# A minibinder against a bacterial methyltransferase DNA-binding domain

The target was a bacterial protein annotated as containing a methylated-DNA-[protein]-cysteine S-methyltransferase DNA-binding domain, and the sequence used may represent just one domain of it. The binding site spanned two helical stretches and nearby loops, with a surface rich in alanine, tyrosine and arginine. A 92-residue minibinder met it with four β-strands and their adjoining loops.

Every structure and outcome here was computed, and none rests on a binding measurement.

Target sequence: MASDRKRTESVPPAKSARETYYDRVYDFVRTIPAGSVVTYGQVALELGAPAASRAVGYALHHLPAESDVPWWRVINAGGRISLKGRGQQADIQRQILEREGVPFNEDGRTELARYRWIPEEQ

Starting binder: SEEERRARRRLLRRARRIIRKIRKKYPDLEVDDIQFIEVDGQEVLFVFLVDPDSGSEFLLFLDENGNAFASRPYEGDDDGVFSDIAEVVADD

In silico complex, binder last:
Amino acid sequence: MASDRKRTESVPPAKSARETYYDRVYDFVRTIPAGSVVTYGQVALELGAPAASRAVGYALHHLPAESDVPWWRVINAGGRISLKGRGQQADIQRQILEREGVPFNEDGRTELARYRWIPEEQ
Amino acid sequence: SEEERRARRRLLRRARRIIRKIRKKYPDLEVDDIQFIEVDGQEVLFVFLVDPDSGSEFLLFLDENGNAFASRPYEGDDDGVFSDIAEVVADD
């Protein structure tokens, strides 16, 4: 039944390893509940590469503007929004998080002890 | 494992070749960090690059299948550095 003709019509192209890595980041970030945050290092740890927290930032920046991935729920280890791409994007991220119930002080810091999500044990 | 170590050495040699090509035009480009990760059972190499003149950041992503990609964390004006890096990576 599975012929070469059906292969060209029904099988999507294979993803590159970069696309696979980025999709793993996005899949995890989708699981973060509203009202919570994680750090870039937590995402890297969940993916089995705890030293690769910088690559998580590149994956999140790669998201198209219309994405439904809740990228705003990822912040740095200091409890702050990353200032790379600063200005309006950092203000937008803060506004969204505050609407979800994650407060920030005047220094742009949230209390990670209260708002950092810890996924169920794996 | 021994297979993982061999894969890492191959990835590093290729990264060094690519970086040498980039440095022909951008001799001050620096390697800020190198990290290995496993994706679907294959080793992947991240090479974090910085142009010290502008502070612009770039990522090389290399896999065991010979694929290499260049990325940047921001849209920005880097005077064409990213486009040149991407061309070197695509030609390798």

Each candidate was made from the baseline, meaning the best design up to that point, and compared with it. Edits always refer to the binder.

## Strand 4 and the rim of the interface

The first candidate carried R72G, on strand 4, where the binder's Arg72 only grazed the target's Tyr58 and His61. It ranked worse, and the starting design remained the baseline. No reliable pose emerged. Such light contacts hardly explained the loss, although glycine's flexibility may have loosened the strand.

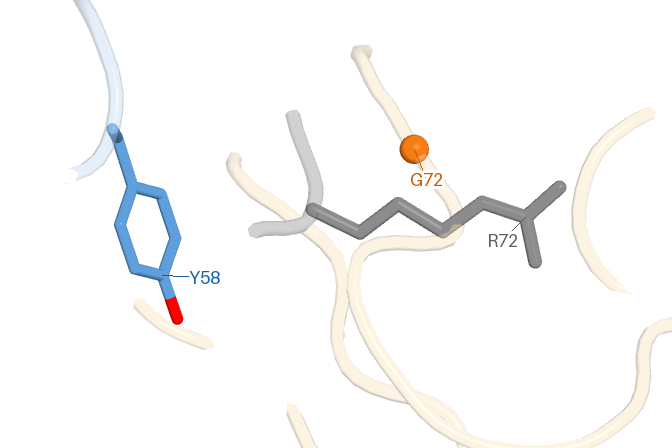
R72G near the target's Tyr58, with the old side chain in gray, the new one in orange and target residues in blue. Dashes in these pictures mark polar contacts in a single prediction; the text follows the consensus of the predictions, so the two can differ.

The next candidate paired R72G with V44F on strand 2, where the binder's Val44 brushed the target's Ala17. Predicted affinity decreased, and the pair was dropped. The pose was again uncertain. Because R72G had already ranked worse alone, the effect of the larger side chain at 44 stayed unknown.

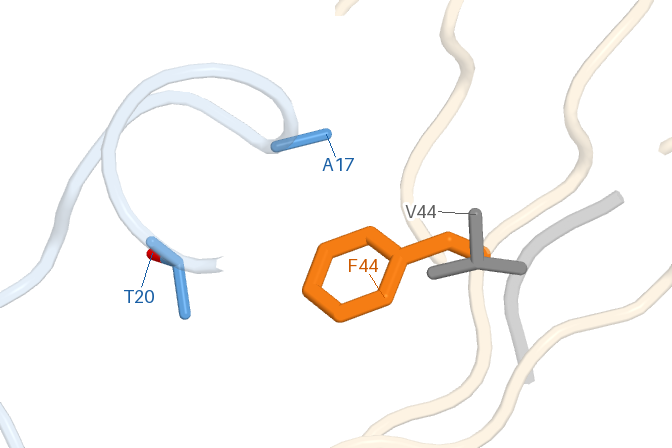
V44F beside the target's Ala17 and Thr20.

F69Y added a hydroxyl to the binder's Phe69, a strand 4 residue lying against the target's Ser16 and Arg18. Predicted affinity was essentially unchanged, so the baseline stood. Tyrosine kept the same partners, suggesting that the ring made the contact and the hydroxyl added little.

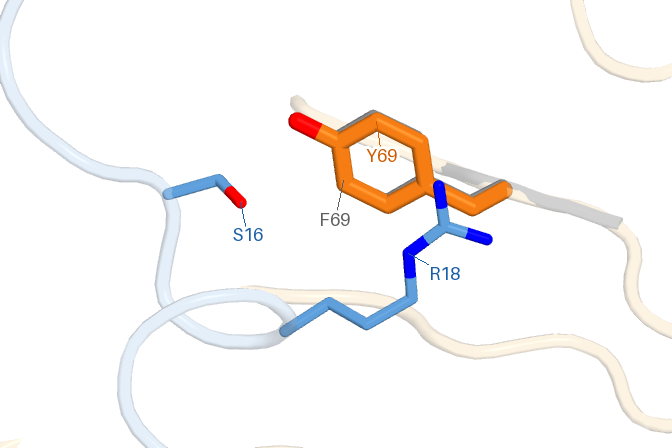
F69Y with the target's Ser16 and Arg18.

D40H changed a binder loop aspartate that had only fleeting contact with the target's Thr20 and Arg24. The candidate was inferior by the score and was set aside. It could not be placed with confidence. Losing a negative charge near the target's Arg24 was a possible cause.

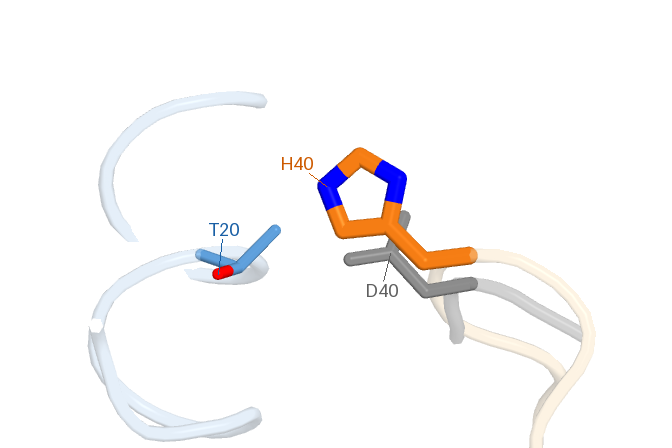
D40H near the target's Thr20.

D33L and D63N removed two binder carboxylates together. Asp33, on strand 1, skimmed the target's Arg54, while Asp63, on strand 3, rested on the target's Ala17. This candidate was predicted to bind more weakly, and neither edit was kept. Its pose was unresolved. Less negative charge may have suited the arginine-rich site poorly, but the two edits could not be separated.

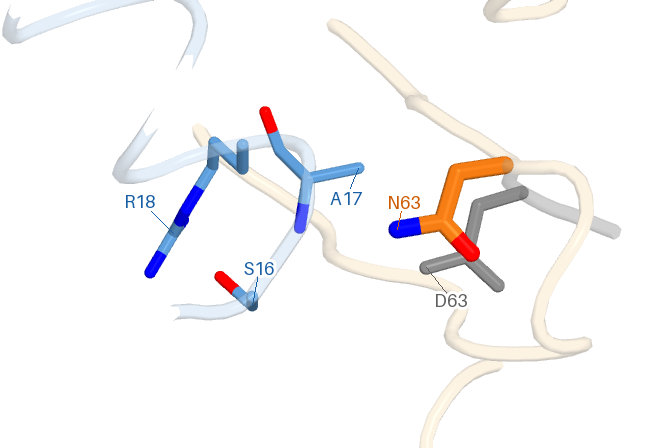
D63N, laid onto the earlier design's pose, with the target's Ser16, Ala17 and Arg18.

## Strands 1 and 3 at the target's helix ends

F61T put a small residue on strand 3 in place of the binder's Phe61, whose ring lay against the target's Ala17, Arg18 and Tyr21. Predicted affinity rose sharply, and the candidate became the baseline. Thr61 touched only the target's Arg18, while the binder's Ser71 gained contact with the target's Tyr58. The ring may have crowded the interface despite its many neighbors. Threonine, being compact and well suited to β-strands, plausibly let the binder sit more comfortably.

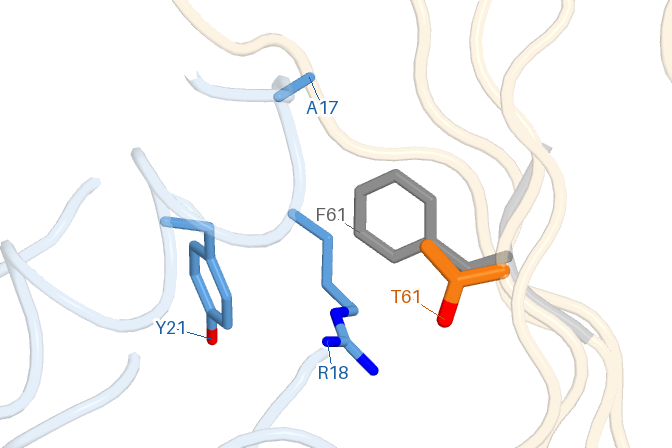
F61T facing the target's Ala17, Arg18 and Tyr21.

Q35E and D63E came together. The binder's Gln35, on strand 1, had hydrogen-bonded to the backbone of the target's Ala51, and Asp63 still lay on the target's Ala17. The candidate ranked better, and both edits were carried forward.

Glu35 now hydrogen-bonded to the target backbone at Ser53, Arg54 and Ala55, and packed against Ala52 and Arg54. Glu63 bonded to the backbone of the target's Ala17 and Arg18. Both target segments begin helices, where exposed amide NH groups welcome a carboxylate, so the glutamates probably served as helix caps. The pose also shifted. Among other changes, the binder's Glu57 gained a hydrogen bond to the target's Tyr58, and its Phe46 left the target's Tyr21. Neither edit could claim the gain alone.

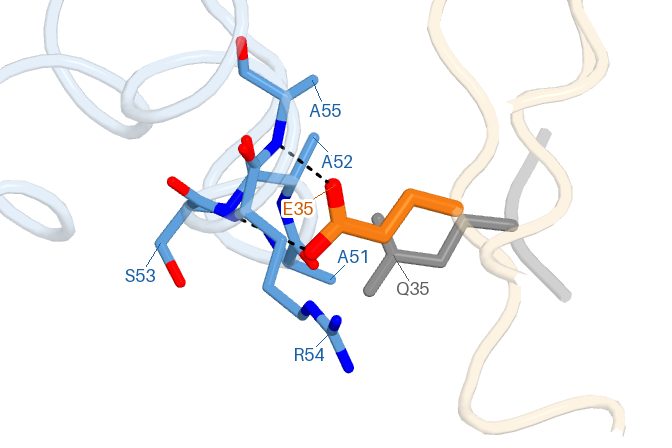
Q35E beside the target segment from Ala51 to Ala55.

E63Q replaced the carboxylate that bonded to the backbone of the target's Ala17 and Arg18 with a neutral amide of similar size. Predicted affinity fell steeply, so Glu63 stayed. Gln63 still touched the target's Ala17 but lost the hydrogen bonds, and the binder's Glu35 also lost its bond to the target's Ser53. This single edit suggested that length was insufficient here, and that the helix end favored a charged acceptor.

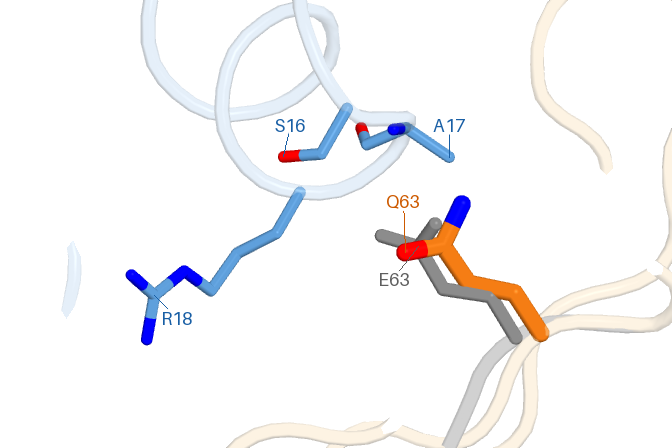
E63Q with the target's Ser16, Ala17 and Arg18.

## Around the target's Arg54 and Tyr58

F48R was combined with A70P. The binder's Phe48, on strand 2, lay across the target's Arg54 and Tyr58, whereas Ala70, on strand 4, had no lasting target contact. The candidate ranked much worse and was discarded. No dependable pose was found. An arginine at 48 could have been repelled by the target's Arg54, and proline, which lacks a backbone NH, could have disrupted strand 4.

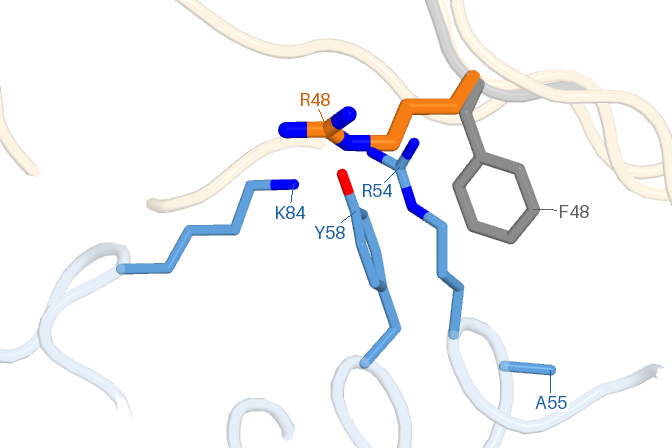
F48R, superimposed on the earlier design's pose, with the target's Arg54, Ala55, Tyr58 and Lys84.

E35T and T61E altered the binder glutamate bonded to the target backbone from Ser53 to Ala55 and the threonine touching the target's Arg18. The result was far inferior by the score, leaving the baseline in place. Glu61 formed a salt bridge with the target's Arg18, but Thr35 merely packed against the target's Ala51 and Ala52, without the backbone bonds. The new ion pair did not rescue the candidate. Loss of the cap was a likely cause, though renewed bulk at 61 may also have contributed.

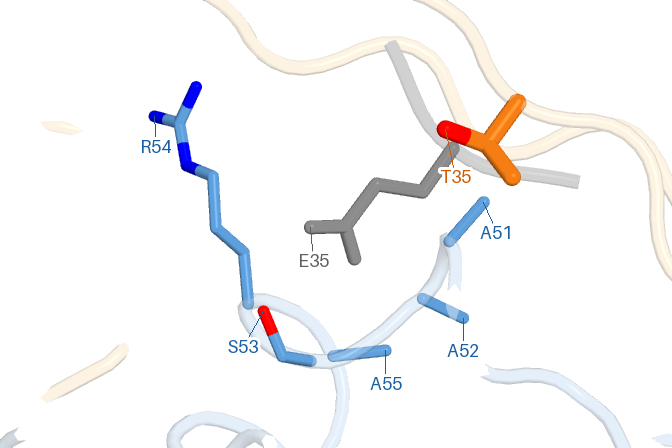
E35T next to the target's Ala51 through Ala55.

L59A and P73M changed two binder residues that both rested on the target's Tyr58, Leu59 from strand 3 and Pro73 from a loop. Predicted affinity increased, and this candidate took over as the baseline.

Ala59 and Met73 both kept contact with that tyrosine. Met73 also packed against the target's His61 and hydrogen-bonded to it through the backbone. Elsewhere, the binder's Phe46 reached the target's Tyr22 and its Phe58 regained a backbone hydrogen bond to the target's Tyr58, while its Glu57 lost the bond to that residue. Trimming one side chain and extending the other may have improved the fit around the ring, but their separate effects were not tested.

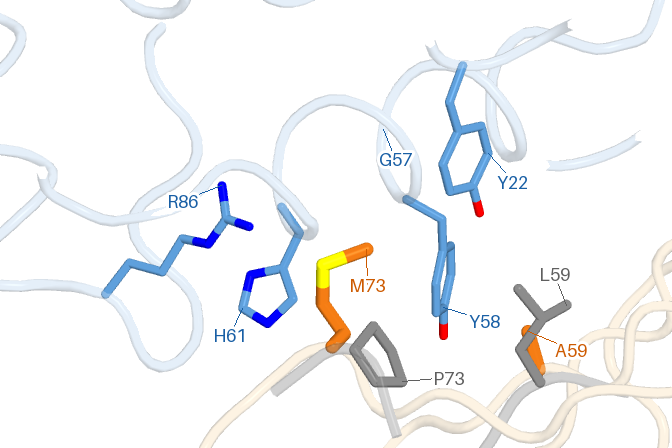
P73M and L59A around the target's Tyr58 and His61, with Tyr22, Gly57 and Arg86 also drawn.

F48D and M73T put short polar groups in place of the binder's Phe48, which covered the target's Arg54 and Tyr58, and Met73, which covered the target's Tyr58 and His61. The candidate was predicted to bind far more weakly and was rejected. Its placement was uncertain. Together, the edits probably stripped away much of the nonpolar cover over the target's Tyr58.

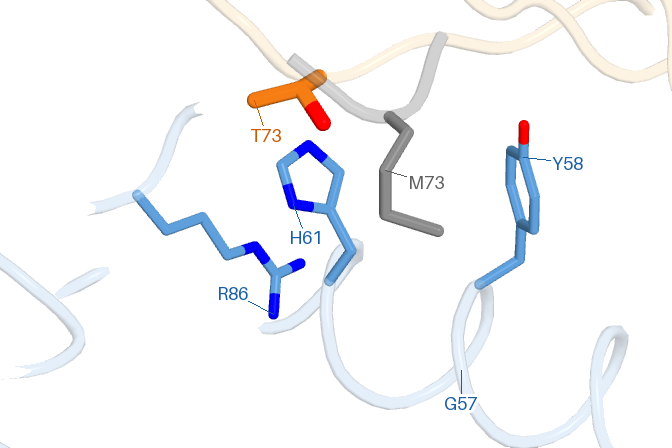
M73T, placed on the earlier design's pose, near the target's Gly57, Tyr58, His61 and Arg86.

## Strand 1 and the neighboring contacts

D33N and I37T both fell on strand 1. The binder's Asp33 lightly touched the target's Arg54, and Ile37 sat against the target's Tyr21 and Ala49. Predicted affinity decreased greatly, and the baseline held. No trustworthy pose was obtained. Threonine may have been too small and polar for that hydrophobic patch, although the lost charge at 33 could also have mattered.

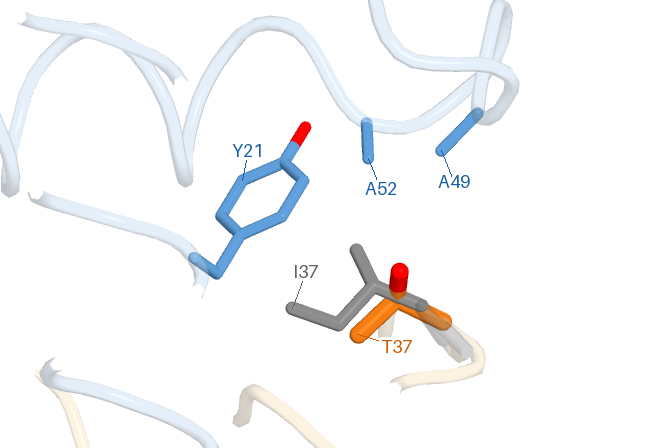
I37T, overlaid on the earlier design's pose, with the target's Tyr21, Ala49 and Ala52.

E35Y and M73L changed the binder glutamate at the target's Ser53 to Ala55 and the methionine on the target's Tyr58 and His61. This pair ranked far worse and was not adopted. Leu73 reproduced the methionine's contacts. Tyr35 kept hydrogen bonds to the backbone of the target's Arg54 and Ala55 but lost the one to Ser53, and the binder's Phe46 came away from the target's Tyr22. A bulky, neutral cap seemed the likelier problem, though leucine was never tested alone.

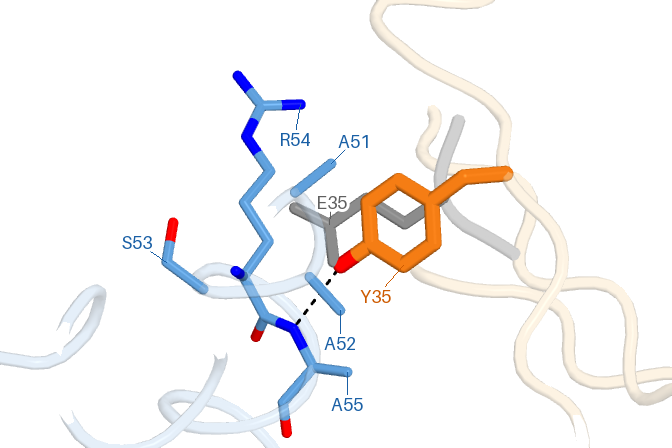
E35Y against the target's Ala51 through Ala55.

D33N returned alongside E63F. The binder's Asp33 sat at the fringe of the target's Arg54, while Glu63 touched the target's Ser16 and Ala17 and bonded to the backbone of Ala17 and Arg18. Predicted affinity fell heavily, and both edits were discarded. The pose was unreliable. A phenyl ring cannot replace those hydrogen bonds, so the outcome agreed with E63Q, without clearing D33N.

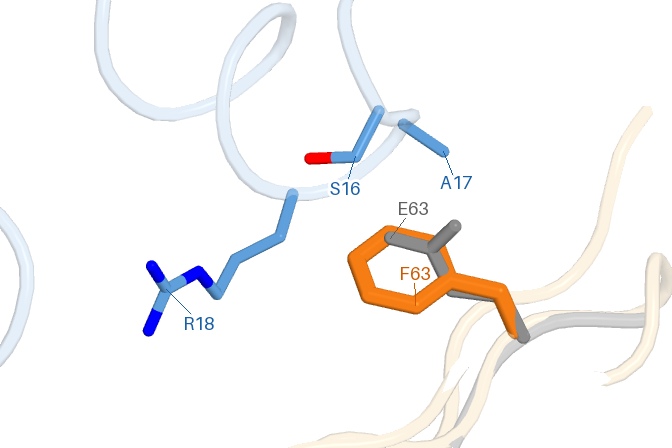
E63F, laid over the earlier design's pose, with the target's Ser16, Ala17 and Arg18.

## The aromatic and hydrophobic contacts

F48V kept position 48 nonpolar but removed the ring that spanned the target's Arg54 and Tyr58. The candidate was predicted to bind more weakly, so Phe48 was retained. Val48 reached only the arginine. The binder's Asp33 and Phe46 also settled against that residue, but its Phe58 and Arg72 lost backbone hydrogen bonds to the target's Tyr58 and His61, respectively. Position 48 apparently needed a large nonpolar surface, which arginine and aspartate had also lacked.

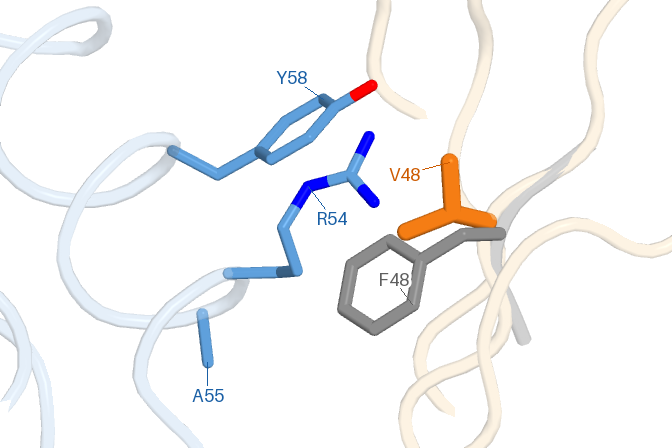
F48V with the target's Arg54, Ala55 and Tyr58.

I37F enlarged the binder residue lying on the target's Tyr21 and Ala49, and E57P removed a strand 3 salt bridge to the target's Lys84. The candidate was much inferior by the score and went no further. It yielded no convincing pose. Crowding at 37, the missing ion pair and a proline within a strand were all possible causes.

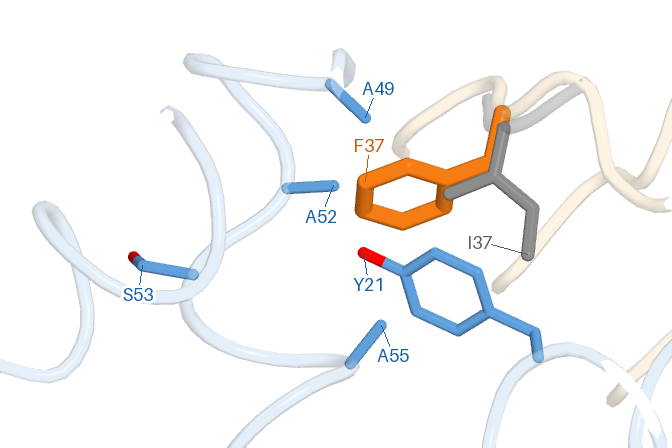
I37F, superimposed on the earlier design's pose, among the target's Tyr21, Ala49, Ala52, Ser53 and Ala55.

F69L and Y74H changed two binder aromatics: Phe69, on the target's Ser16 and Arg18, and the loop residue Tyr74, on the target's Lys84 and Gly85. Predicted affinity decreased, and the baseline was kept. Leu69 touched only the target's Arg18, while His74 left its former partners and just brushed the target's His61 and Arg86. Reduced packing at either position could have accounted for the decline.

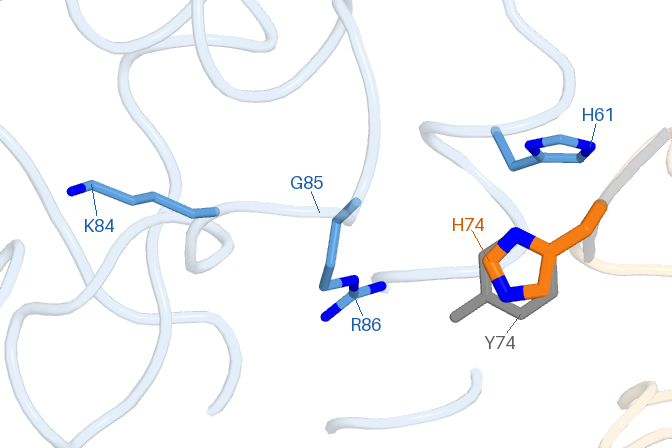
Y74H near the target's His61, Lys84, Gly85 and Arg86.

## The resulting design

The best design carried Q35E, L59A, F61T, D63E and P73M. It ranked far better than the start, and its interface was predicted with confidence.

Final binder: SEEERRARRRLLRRARRIIRKIRKKYPDLEVDDIEFIEVDGQEVLFVFLVDPDSGSEFALTLEENGNAFASRMYEGDDDGVFSDIAEVVADD

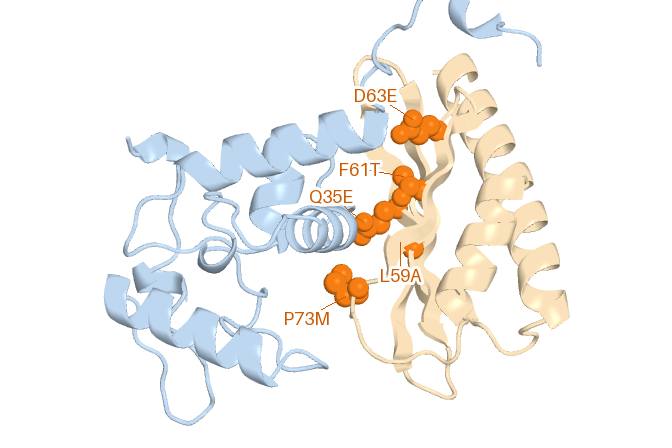
The whole final complex, with the target in pale blue, the binder in pale orange and side chains that differ from the start as orange spheres.

## What the predictions favored

The predictions favored glutamates at binder positions 35 and 63, each reaching the exposed backbone at the start of a target helix. The evidence was most direct at 63, where even glutamine ranked far worse. Between these caps, compact threonine at 61 was strongly preferred to phenylalanine.

Around the target's Tyr58, the favored arrangement was phenylalanine at binder position 48, with alanine at 59 and methionine at 73 as a pair. The binder's Ile37 and Val39 supplied aliphatic cover for the target's Tyr21. Phenylalanine and tyrosine served about equally at 69, and Tyr74 covered the target's Lys84 and Gly85. At the rim, the binder's Asp32, Asp40 and Glu57 formed modelled salt bridges with the target's Arg54, Arg24 and Lys84, respectively.

The changes to avoid, by these predictions, were neutralizing the capping glutamates, shrinking Phe48, placing a bulky ring at 61, and introducing glycine at 72 or histidine at 40. Prolines in the strands, substitutions at 37 and loss of the charge at 33 also accompanied worse rankings, though only in combination with other edits.